# Fitting a minibinder to an acyl carrier protein

The surface this binder covers, on an acyl carrier protein from Rhodospirillales, is a stretch of helices and loops where exposed valine, methionine, leucine and isoleucine side chains lie among acidic ones. The binder, a 94-residue miniprotein, meets it with its second and third helices.

Target sequence: MHTLKRLMNVFSTVLEIDDETTIKNLEYNTIPKWDSVGHMQLIAAIETEFDILMETEQIIDMNCFDMACSILGDHGIDNITRK

Starting binder: SEFTEEEFEEKAKALIKKDPELLDGLMRYIDFVEKGEKEAAELKAEVANSTDLSEEEKAKKLKRAKAIEERMELGSQFVIDDVAQKIREAEAAQ

Computed backbone of the complex, before any changes:
């Protein structure tokens, strides 16, 4: 399964949102489910899915889906080379 | 800084009676913490009781346990800040 699909599924499951366009444009603390608690649940789910441990700065900085992609790239989880 | 721990708890309890969303958020946070404490404890127990884990496997498990504990502390700070803000808003509206 593609990395972006796996990450999208984590967001969808934790935040209870099915629409990928909505997830792509979503920001921390702009919907009820992505509050402080939802954020920590989302971090934990991402760390489990990708077997990584985010640094505290990364946890604080992850305010949108694109930032989550960037953080995964920093951990060497970037399978996009030309596909 | 704004409240003693006891003063904060009393104000939070009073606000919870009037705010079902706040209660729900706190209950979700308690569940998150309990699951994290269990996972961290299980990782530490695996390391302590093992006769067949490598040093590298032990170090990875302990690092994850520590990361989980740090997550719980960070999340607690966020939740405390959110509740303190709601208390300030409720008192300003009196």
């Amino acid at each position: 399964m593609h990395t972006l699909k796996r990450l999208m599924n984590v967001f969808s499951t934790v935040l209870e949102i099915d629409d990928e366009t909505t997830i792509k444009n979503l920001e921390y603390n702009t919907i009820p489910k992505w509050d402080s608690v939802g954020h920590m649940q989302l971090i934990a789910a991402i760390e489990t899915e990708f077997d990584i441990l985010m640094e505290t700065e990364q946890i604080i900085d992850m305010n949108c889906f694109d930032m989550a992609c960037s953080i995964l790239g920093d951990h060497g989880i970037d399978n996009i080379t030309r596909k | 800084s704004e409240f003693t721990e006891e003063e904060f708890e009393e104000k939070a309890k009073a606000l919870i009676k009037k705010d079902p969303e706040l209660l729900d958020g706190l209950m979700r946070y308690i569940d998150f913490v309990e699951k994290g404490e269990k996972e961290a404890a299980e990782l530490k127990a695996e390391v302590a009781n093992s006769t067949d884990l490598s040093e590298e496997e032990k170090a990875k498990k302990l690092k994850r346990a520590k990361a989980i504990e740090e997550r719980m502390e960070l999340g607690s700070q966020f939740v405390i800040d959110d509740v303190a803000q709601k208390i300030r808003e409720a008192e300003a509206a009196q």

Every structure and binding outcome here is a computational prediction, and none comes from an experiment. Each mutant is made from, and compared with, the best design so far, called the template.

## Around the target's Ser36 and Val37

The first mutation is valine 79 to phenylalanine, on binder helix 3, where the valine only grazes target Ser36 and Val37. Set against the template, the mutant is indistinguishable in predicted binding. The ring rests against Val37, apparently to little benefit, and valine stays.

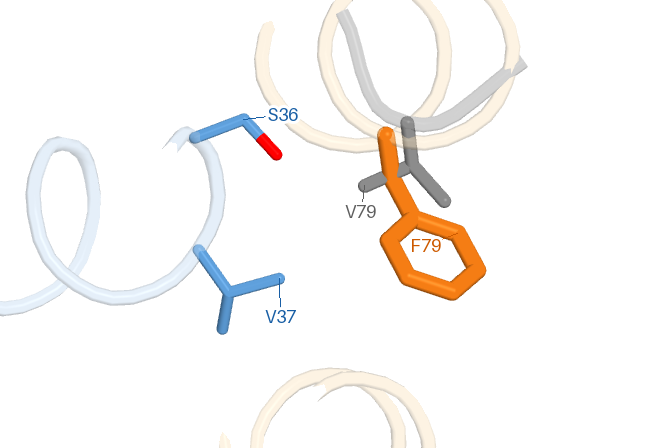
Valine 79 to phenylalanine beside target Ser36 and Val37, with the old side chain gray, the new one orange and target residues blue. Only one of the repeated predictions is pictured each time, with dashes for its possible hydrogen bonds; some don't hold up in repeat predictions, and the text doesn't count them.

On helix 2, glycine 25 to glutamate replaces a residue that hardly reaches target Val37. Taken on its own, the mutation is predicted to favor binding, and it joins the template. Glutamate packs against Val37 and generally suits a helix better than glycine does, which may outweigh its closeness to the negative charge of target Asp35.

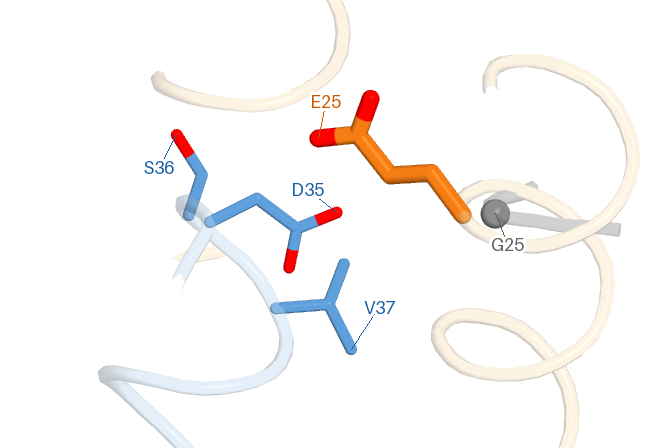
Glycine 25 to glutamate, with target Asp35, Ser36 and Val37.

Aspartate 82 to glutamate lengthens a helix 3 side chain that hydrogen-bonds to target Ser36. Predicted affinity declines. The hydrogen bond survives, so the contacts do not explain the loss, though a more flexible side chain may cost more to hold in place.

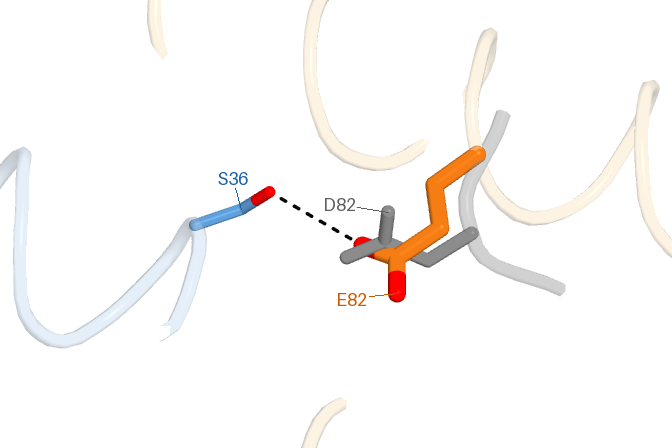
Aspartate 82 to glutamate, with target Ser36.

The next mutant combines lysine 60 to histidine, phenylalanine 78 to methionine and aspartate 82 to asparagine, all on helix 3. In the template, the lysine forms a salt bridge with target Asp51, the phenylalanine lies against target Ser36 and Met40, and the aspartate bonds to that serine. Together the mutations weaken modelled binding. Histidine trades the salt bridge for a hydrogen bond, methionine adds contact with target His39, and asparagine only brushes the serine. Any of them could be responsible.

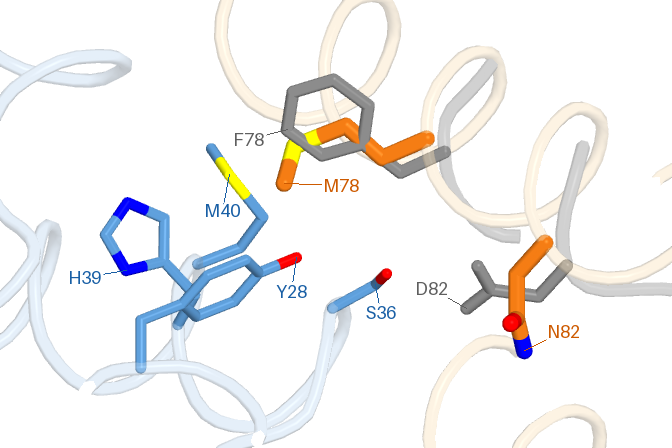
Phenylalanine 78 to methionine and aspartate 82 to asparagine, with target Tyr28, Ser36, His39 and Met40.

## Helix 2 and the target's Asp35 and Val37

Arginine 28 to phenylalanine changes a residue that pairs with target Asp35 and leans on target Val37. With this mutation, the complex is predicted to be far weaker. No reliable binding arrangement emerges, which suggests that the salt bridge helps locate helix 2 in a way an uncharged ring cannot.

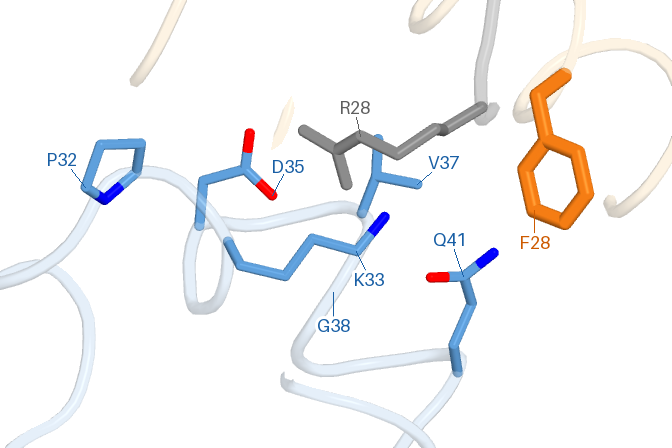
Arginine 28 to phenylalanine, with target residues including Lys33, Asp35 and Val37.

Next door, tyrosine 29 to histidine alters another contact with target Val37. Compared with the template, this mutant has superior predicted binding, and histidine is carried forward. The smaller ring sits against the same valine, leaving no clear explanation for the gain.

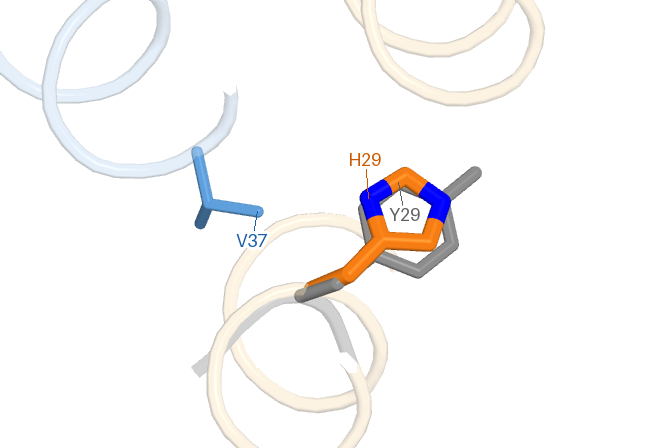
Tyrosine 29 to histidine, with target Val37.

## From the target's Met40 to its Leu53

Phenylalanine 78 to lysine puts a charge where a ring rests on target Met40. By itself, it appears to disfavor binding strongly in the model. The lysine touches target Ser36 instead, and binder Leu74 loses contact with target Ile59. A charged tip is probably a poor cover for this nonpolar patch.

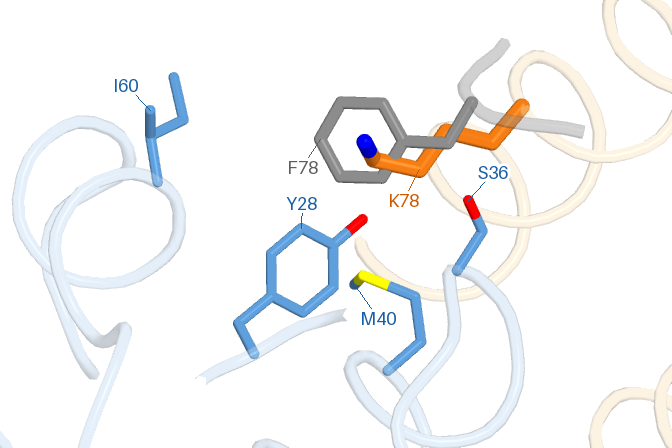
Phenylalanine 78 to lysine, with target Tyr28, Ser36, Met40 and Ile60.

Arginine 64 to phenylalanine, leucine 74 to phenylalanine and phenylalanine 78 to leucine come together on helix 3. Beforehand, the arginine hydrogen-bonds to target Thr48, the other two touch target Met40, and the leucine also meets target Ile59. Expected affinity falls below the template's. Position 64 gives up its hydrogen bond to lie against target Asp51 and Leu53, while 74 adds target Ile60 and 78 adds target Ser36. Touching more residues need not mean a better fit, although the cause here cannot be isolated.

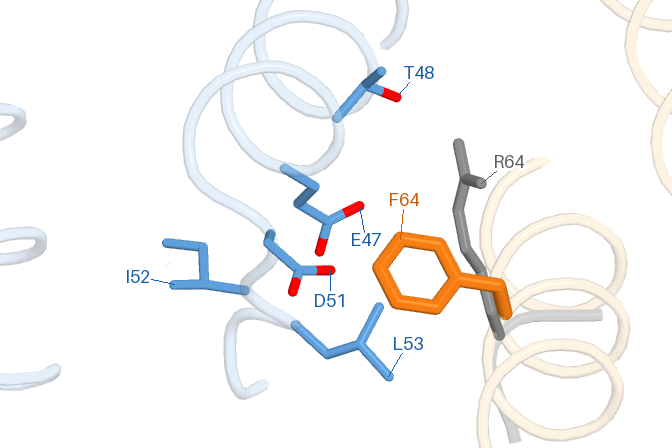
Arginine 64 to phenylalanine, with target residues including Thr48, Asp51 and Leu53.

Another mutant carries glutamate 25 to valine, arginine 28 to tryptophan and valine 79 to phenylalanine. The glutamate sits near target Asp35, the arginine pairs with that aspartate and touches target Val37, and the old valine skims Val37. The combination weakens predicted binding. Both new helix 2 residues meet Val37, and tryptophan extends to target Met40 and Gln41. Other contacts shift, and the salt bridges to target Asp35 and Asp51 both vanish, plausibly costing more than the new packing returns.

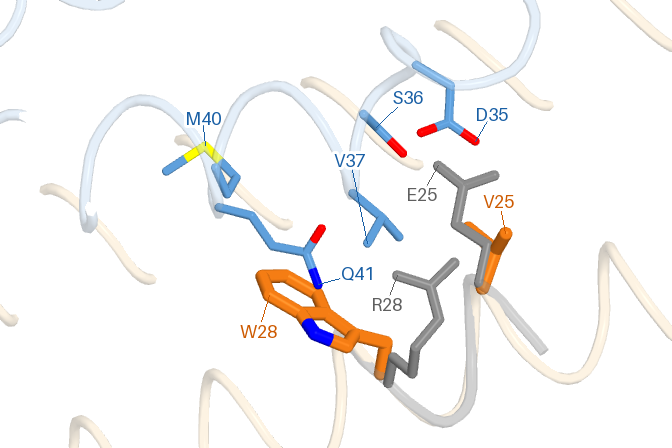
Arginine 28 to tryptophan and glutamate 25 to valine near target Asp35, Val37, Met40 and Gln41, with the old binder laid onto the new pose.

Arginine 64 to tyrosine and arginine 71 to glutamate are next, again with valine 79 to phenylalanine. Binder Arg64 bonds to target Thr48, and binder Val79 grazes target Val37. Binder Arg71, on helix 3, lies across the target's Met40 and Ile59, pairs with its Glu47 and bonds to its Met54 backbone. With these mutations the modelled complex is tighter, and all three enter the template.

The tyrosine hydrogen-bonds to target Asp51 and covers target Leu53. The glutamate keeps the arginine's packing but faces a like charge in Glu47, and the phenylalanine scarcely meets the target. Elsewhere, binder Glu25, Leu74 and Phe78 gain contacts with target Ser36, Thr56 and Tyr28, respectively, while binder Asp82 exchanges target Ser36 for Asn29. The binder may be settling into a better overall fit, but no single mutation can take the credit.

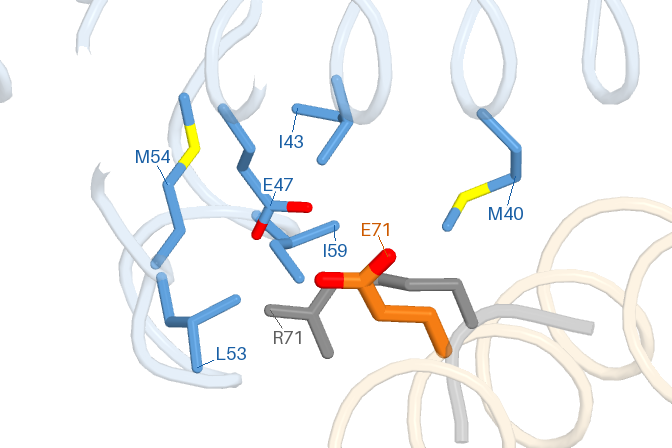
Arginine 71 to glutamate, with target residues including Met40, Glu47, Met54 and Ile59.

## The nonpolar center and its borders

Phenylalanine 32 to leucine, on helix 2, is combined with phenylalanine 79 to glutamate and aspartate 82 to threonine. The first ring covers target Met40 and Gln41, the second brushes target Ser36, and the aspartate bonds to target Asn29. Against the template, predicted binding is far inferior. Glutamate gains a hydrogen bond to Ser36, but leucine and threonine make only glancing contact, and binder Glu71 and Phe78 lose some packing. The smaller side chain at 32 may contribute by leaving the center underfilled.

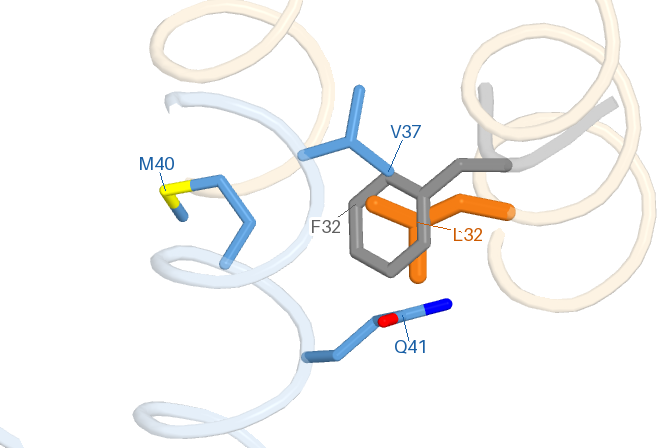
Phenylalanine 32 to leucine, with target Val37, Met40 and Gln41.

Leucine 74 to glutamate changes a residue nestled against target Thr56, Ile59 and Ile60. Alone, it is predicted to disfavor binding strongly. The model finds no dependable placement for the binder, probably because burying a carboxylate against isoleucines strips away its water without offering a partner.

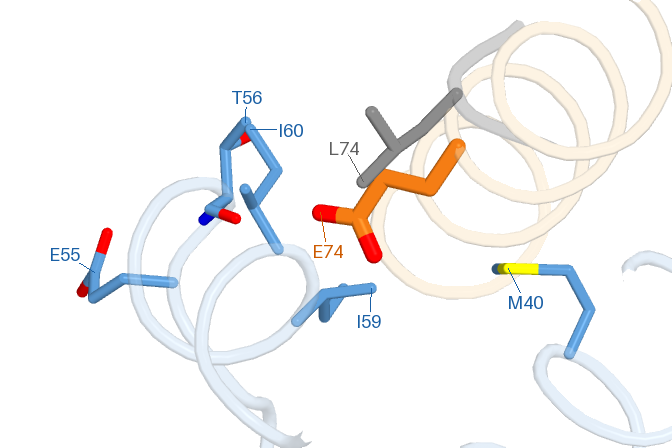
Leucine 74 to glutamate, laid onto the template's pose near target Thr56, Ile59 and Ile60.

Phenylalanine 32 to arginine, lysine 60 to arginine and glutamate 71 to isoleucine span both helices. The original residues contact, in turn, target Met40 and Gln41, target Asp51, and target Met40 and Ile59. Computed affinity drops steeply, and the binder's position becomes uncertain. A charge in place of the ring at 32 is a plausible cause, but the three effects cannot be separated.

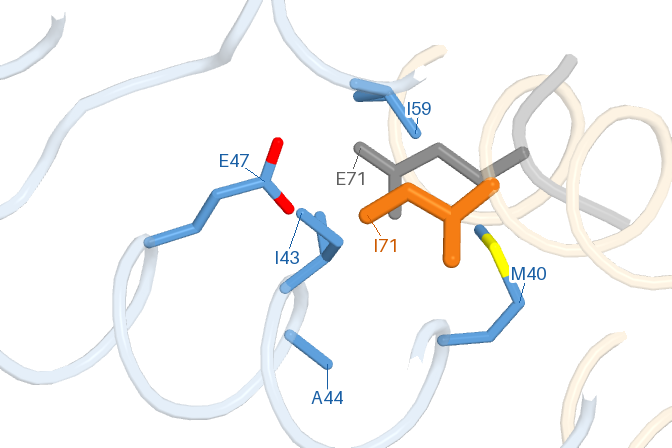
Glutamate 71 to isoleucine, laid onto the template's pose near target Met40, Glu47 and Ile59.

Lysine 60 to glutamate, leucine 74 to phenylalanine and aspartate 82 to asparagine alter the salt bridge to target Asp51, the packing around target Ile59 and the hydrogen bond to target Asn29. This set greatly weakens predicted binding. The new ring adds target Met40 and the asparagine rests on target Ser36, but position 60 has no lasting contact. Binder Lys63 also leaves target Leu53, and binder Tyr64 loses its hydrogen bond. Repulsion from Asp51 may be loosening this end of the interface.

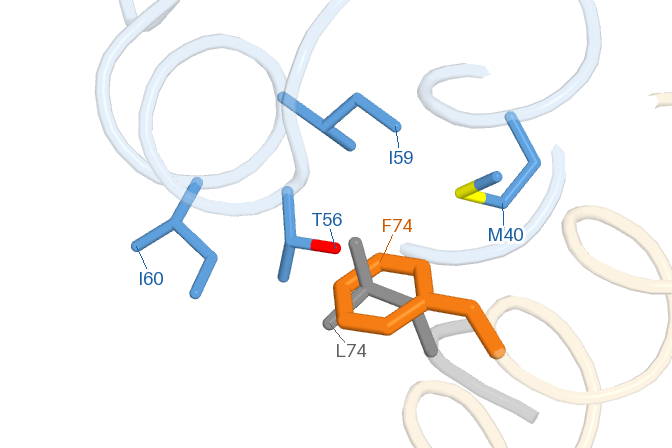
Leucine 74 to phenylalanine, with target Met40, Thr56, Ile59 and Ile60.

## Helix 3 and the target's loops

Phenylalanine 78 to lysine returns in the current template, where the ring touches target Tyr28, Ser36, His39, Met40, Ile59 and Ile60. Once lysine is introduced, the predicted complex is far weaker, with no trustworthy bound arrangement. The agreement across two templates suggests that this site needs a broad nonpolar side chain.

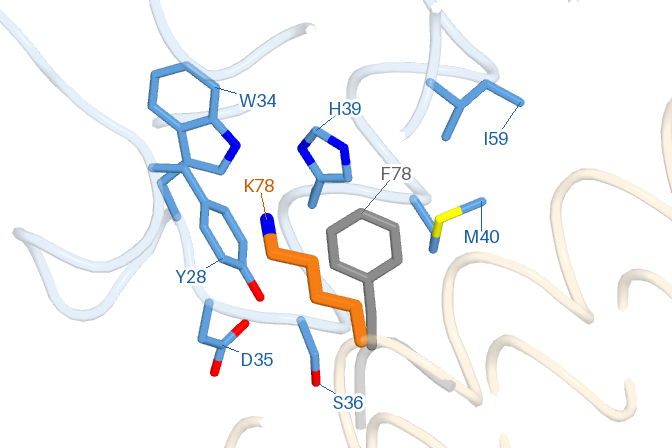
Phenylalanine 78 to lysine, laid onto the template's pose near target Tyr28, Ser36, His39 and Met40.

Aspartate 82 to histidine swaps the hydrogen-bond partner of target Asn29. Measured against the template's, its predicted binding is inferior. Histidine keeps the bond, so the contacts give no explanation, though aspartate's combination of short reach and negative charge may matter.

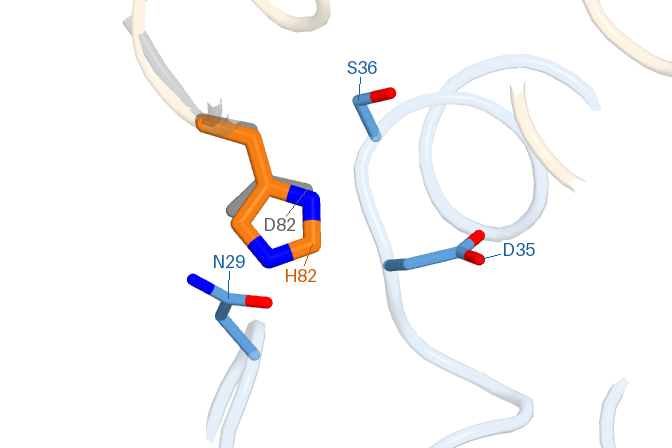
Aspartate 82 to histidine, with target Asn29, Asp35 and Ser36.

Glutamate 25 to histidine comes with tyrosine 64 to phenylalanine and phenylalanine 78 to tyrosine. The old residues meet, in turn, target Asp35 and Ser36, target Asp51 and Leu53, and the patch around target Met40. Taken together, the mutations appear to disfavor modelled binding strongly. Histidine hydrogen-bonds to both Asp35 and Ser36, but position 64 loses its bond to Asp51, and the new tyrosine lacks the contacts with target Tyr28, Ile59 and Ile60. Removing one hydroxyl and adding another could both contribute.

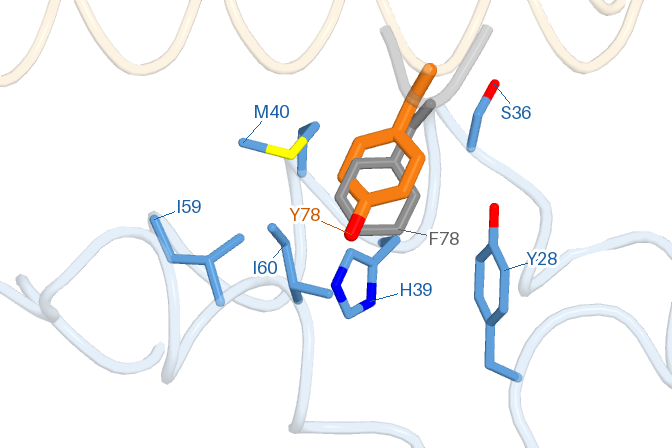
Phenylalanine 78 to tyrosine, with target residues including Tyr28, Met40, Ile59 and Ile60.

Tyrosine 64 to histidine shrinks the ring that bonds to target Asp51 and covers target Leu53. Predicted affinity shows no real departure from the template, so tyrosine stays. Histidine only skims Leu53, suggesting that the tyrosine's contacts are dispensable when the rest is intact.

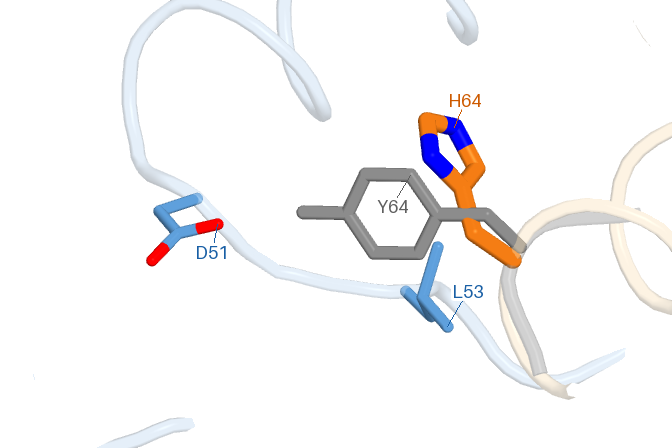
Tyrosine 64 to histidine, with target Asp51 and Leu53.

## The whole interface

The best design carries glycine 25 to glutamate, tyrosine 29 to histidine, arginine 64 to tyrosine, arginine 71 to glutamate and valine 79 to phenylalanine. It is predicted to bind far better than the starting binder, with a confidently modelled interface.

Its sequence: SEFTEEEFEEKAKALIKKDPELLDELMRHIDFVEKGEKEAAELKAEVANSTDLSEEEKAKKLKYAKAIEEEMELGSQFFIDDVAQKIREAEAAQ

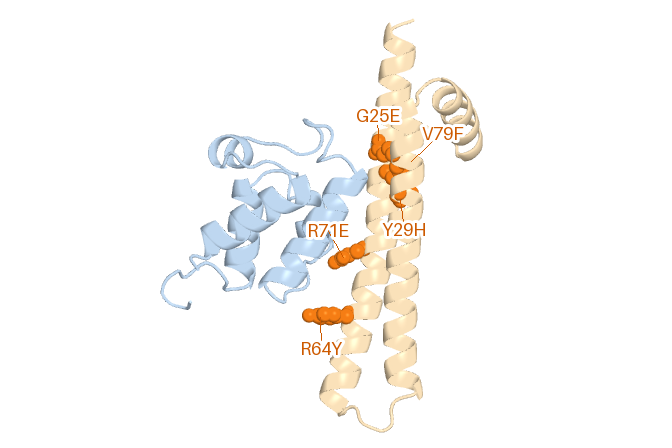
The final complex, with the target pale blue, the binder pale orange and side chains that differ from the start as orange spheres.

The predictions favor a nonpolar center, with binder Phe32, Leu74 and Phe78 covering the area around target Met40, Ile59 and Ile60. Glutamate at 74 and lysine at 78 are the clearest things to avoid. Even conservative replacements of these three residues appear only in losing mutants, though always alongside other changes.

Around that center, the predictions favor positive side chains, binder Arg28 and Lys60, facing target Asp35 and Asp51, with the evidence strongest for the arginine. They also prefer glutamate to glycine at binder position 25, histidine to tyrosine at 29, and a short acid at 82. There is more freedom at 64, where tyrosine and histidine fare alike, and at 79, where valine and phenylalanine do, while 71 can forgo its salt bridge in the right company. Above all, they favor preserving the central packing and the flanking charge pairs over adding bulk for extra contact.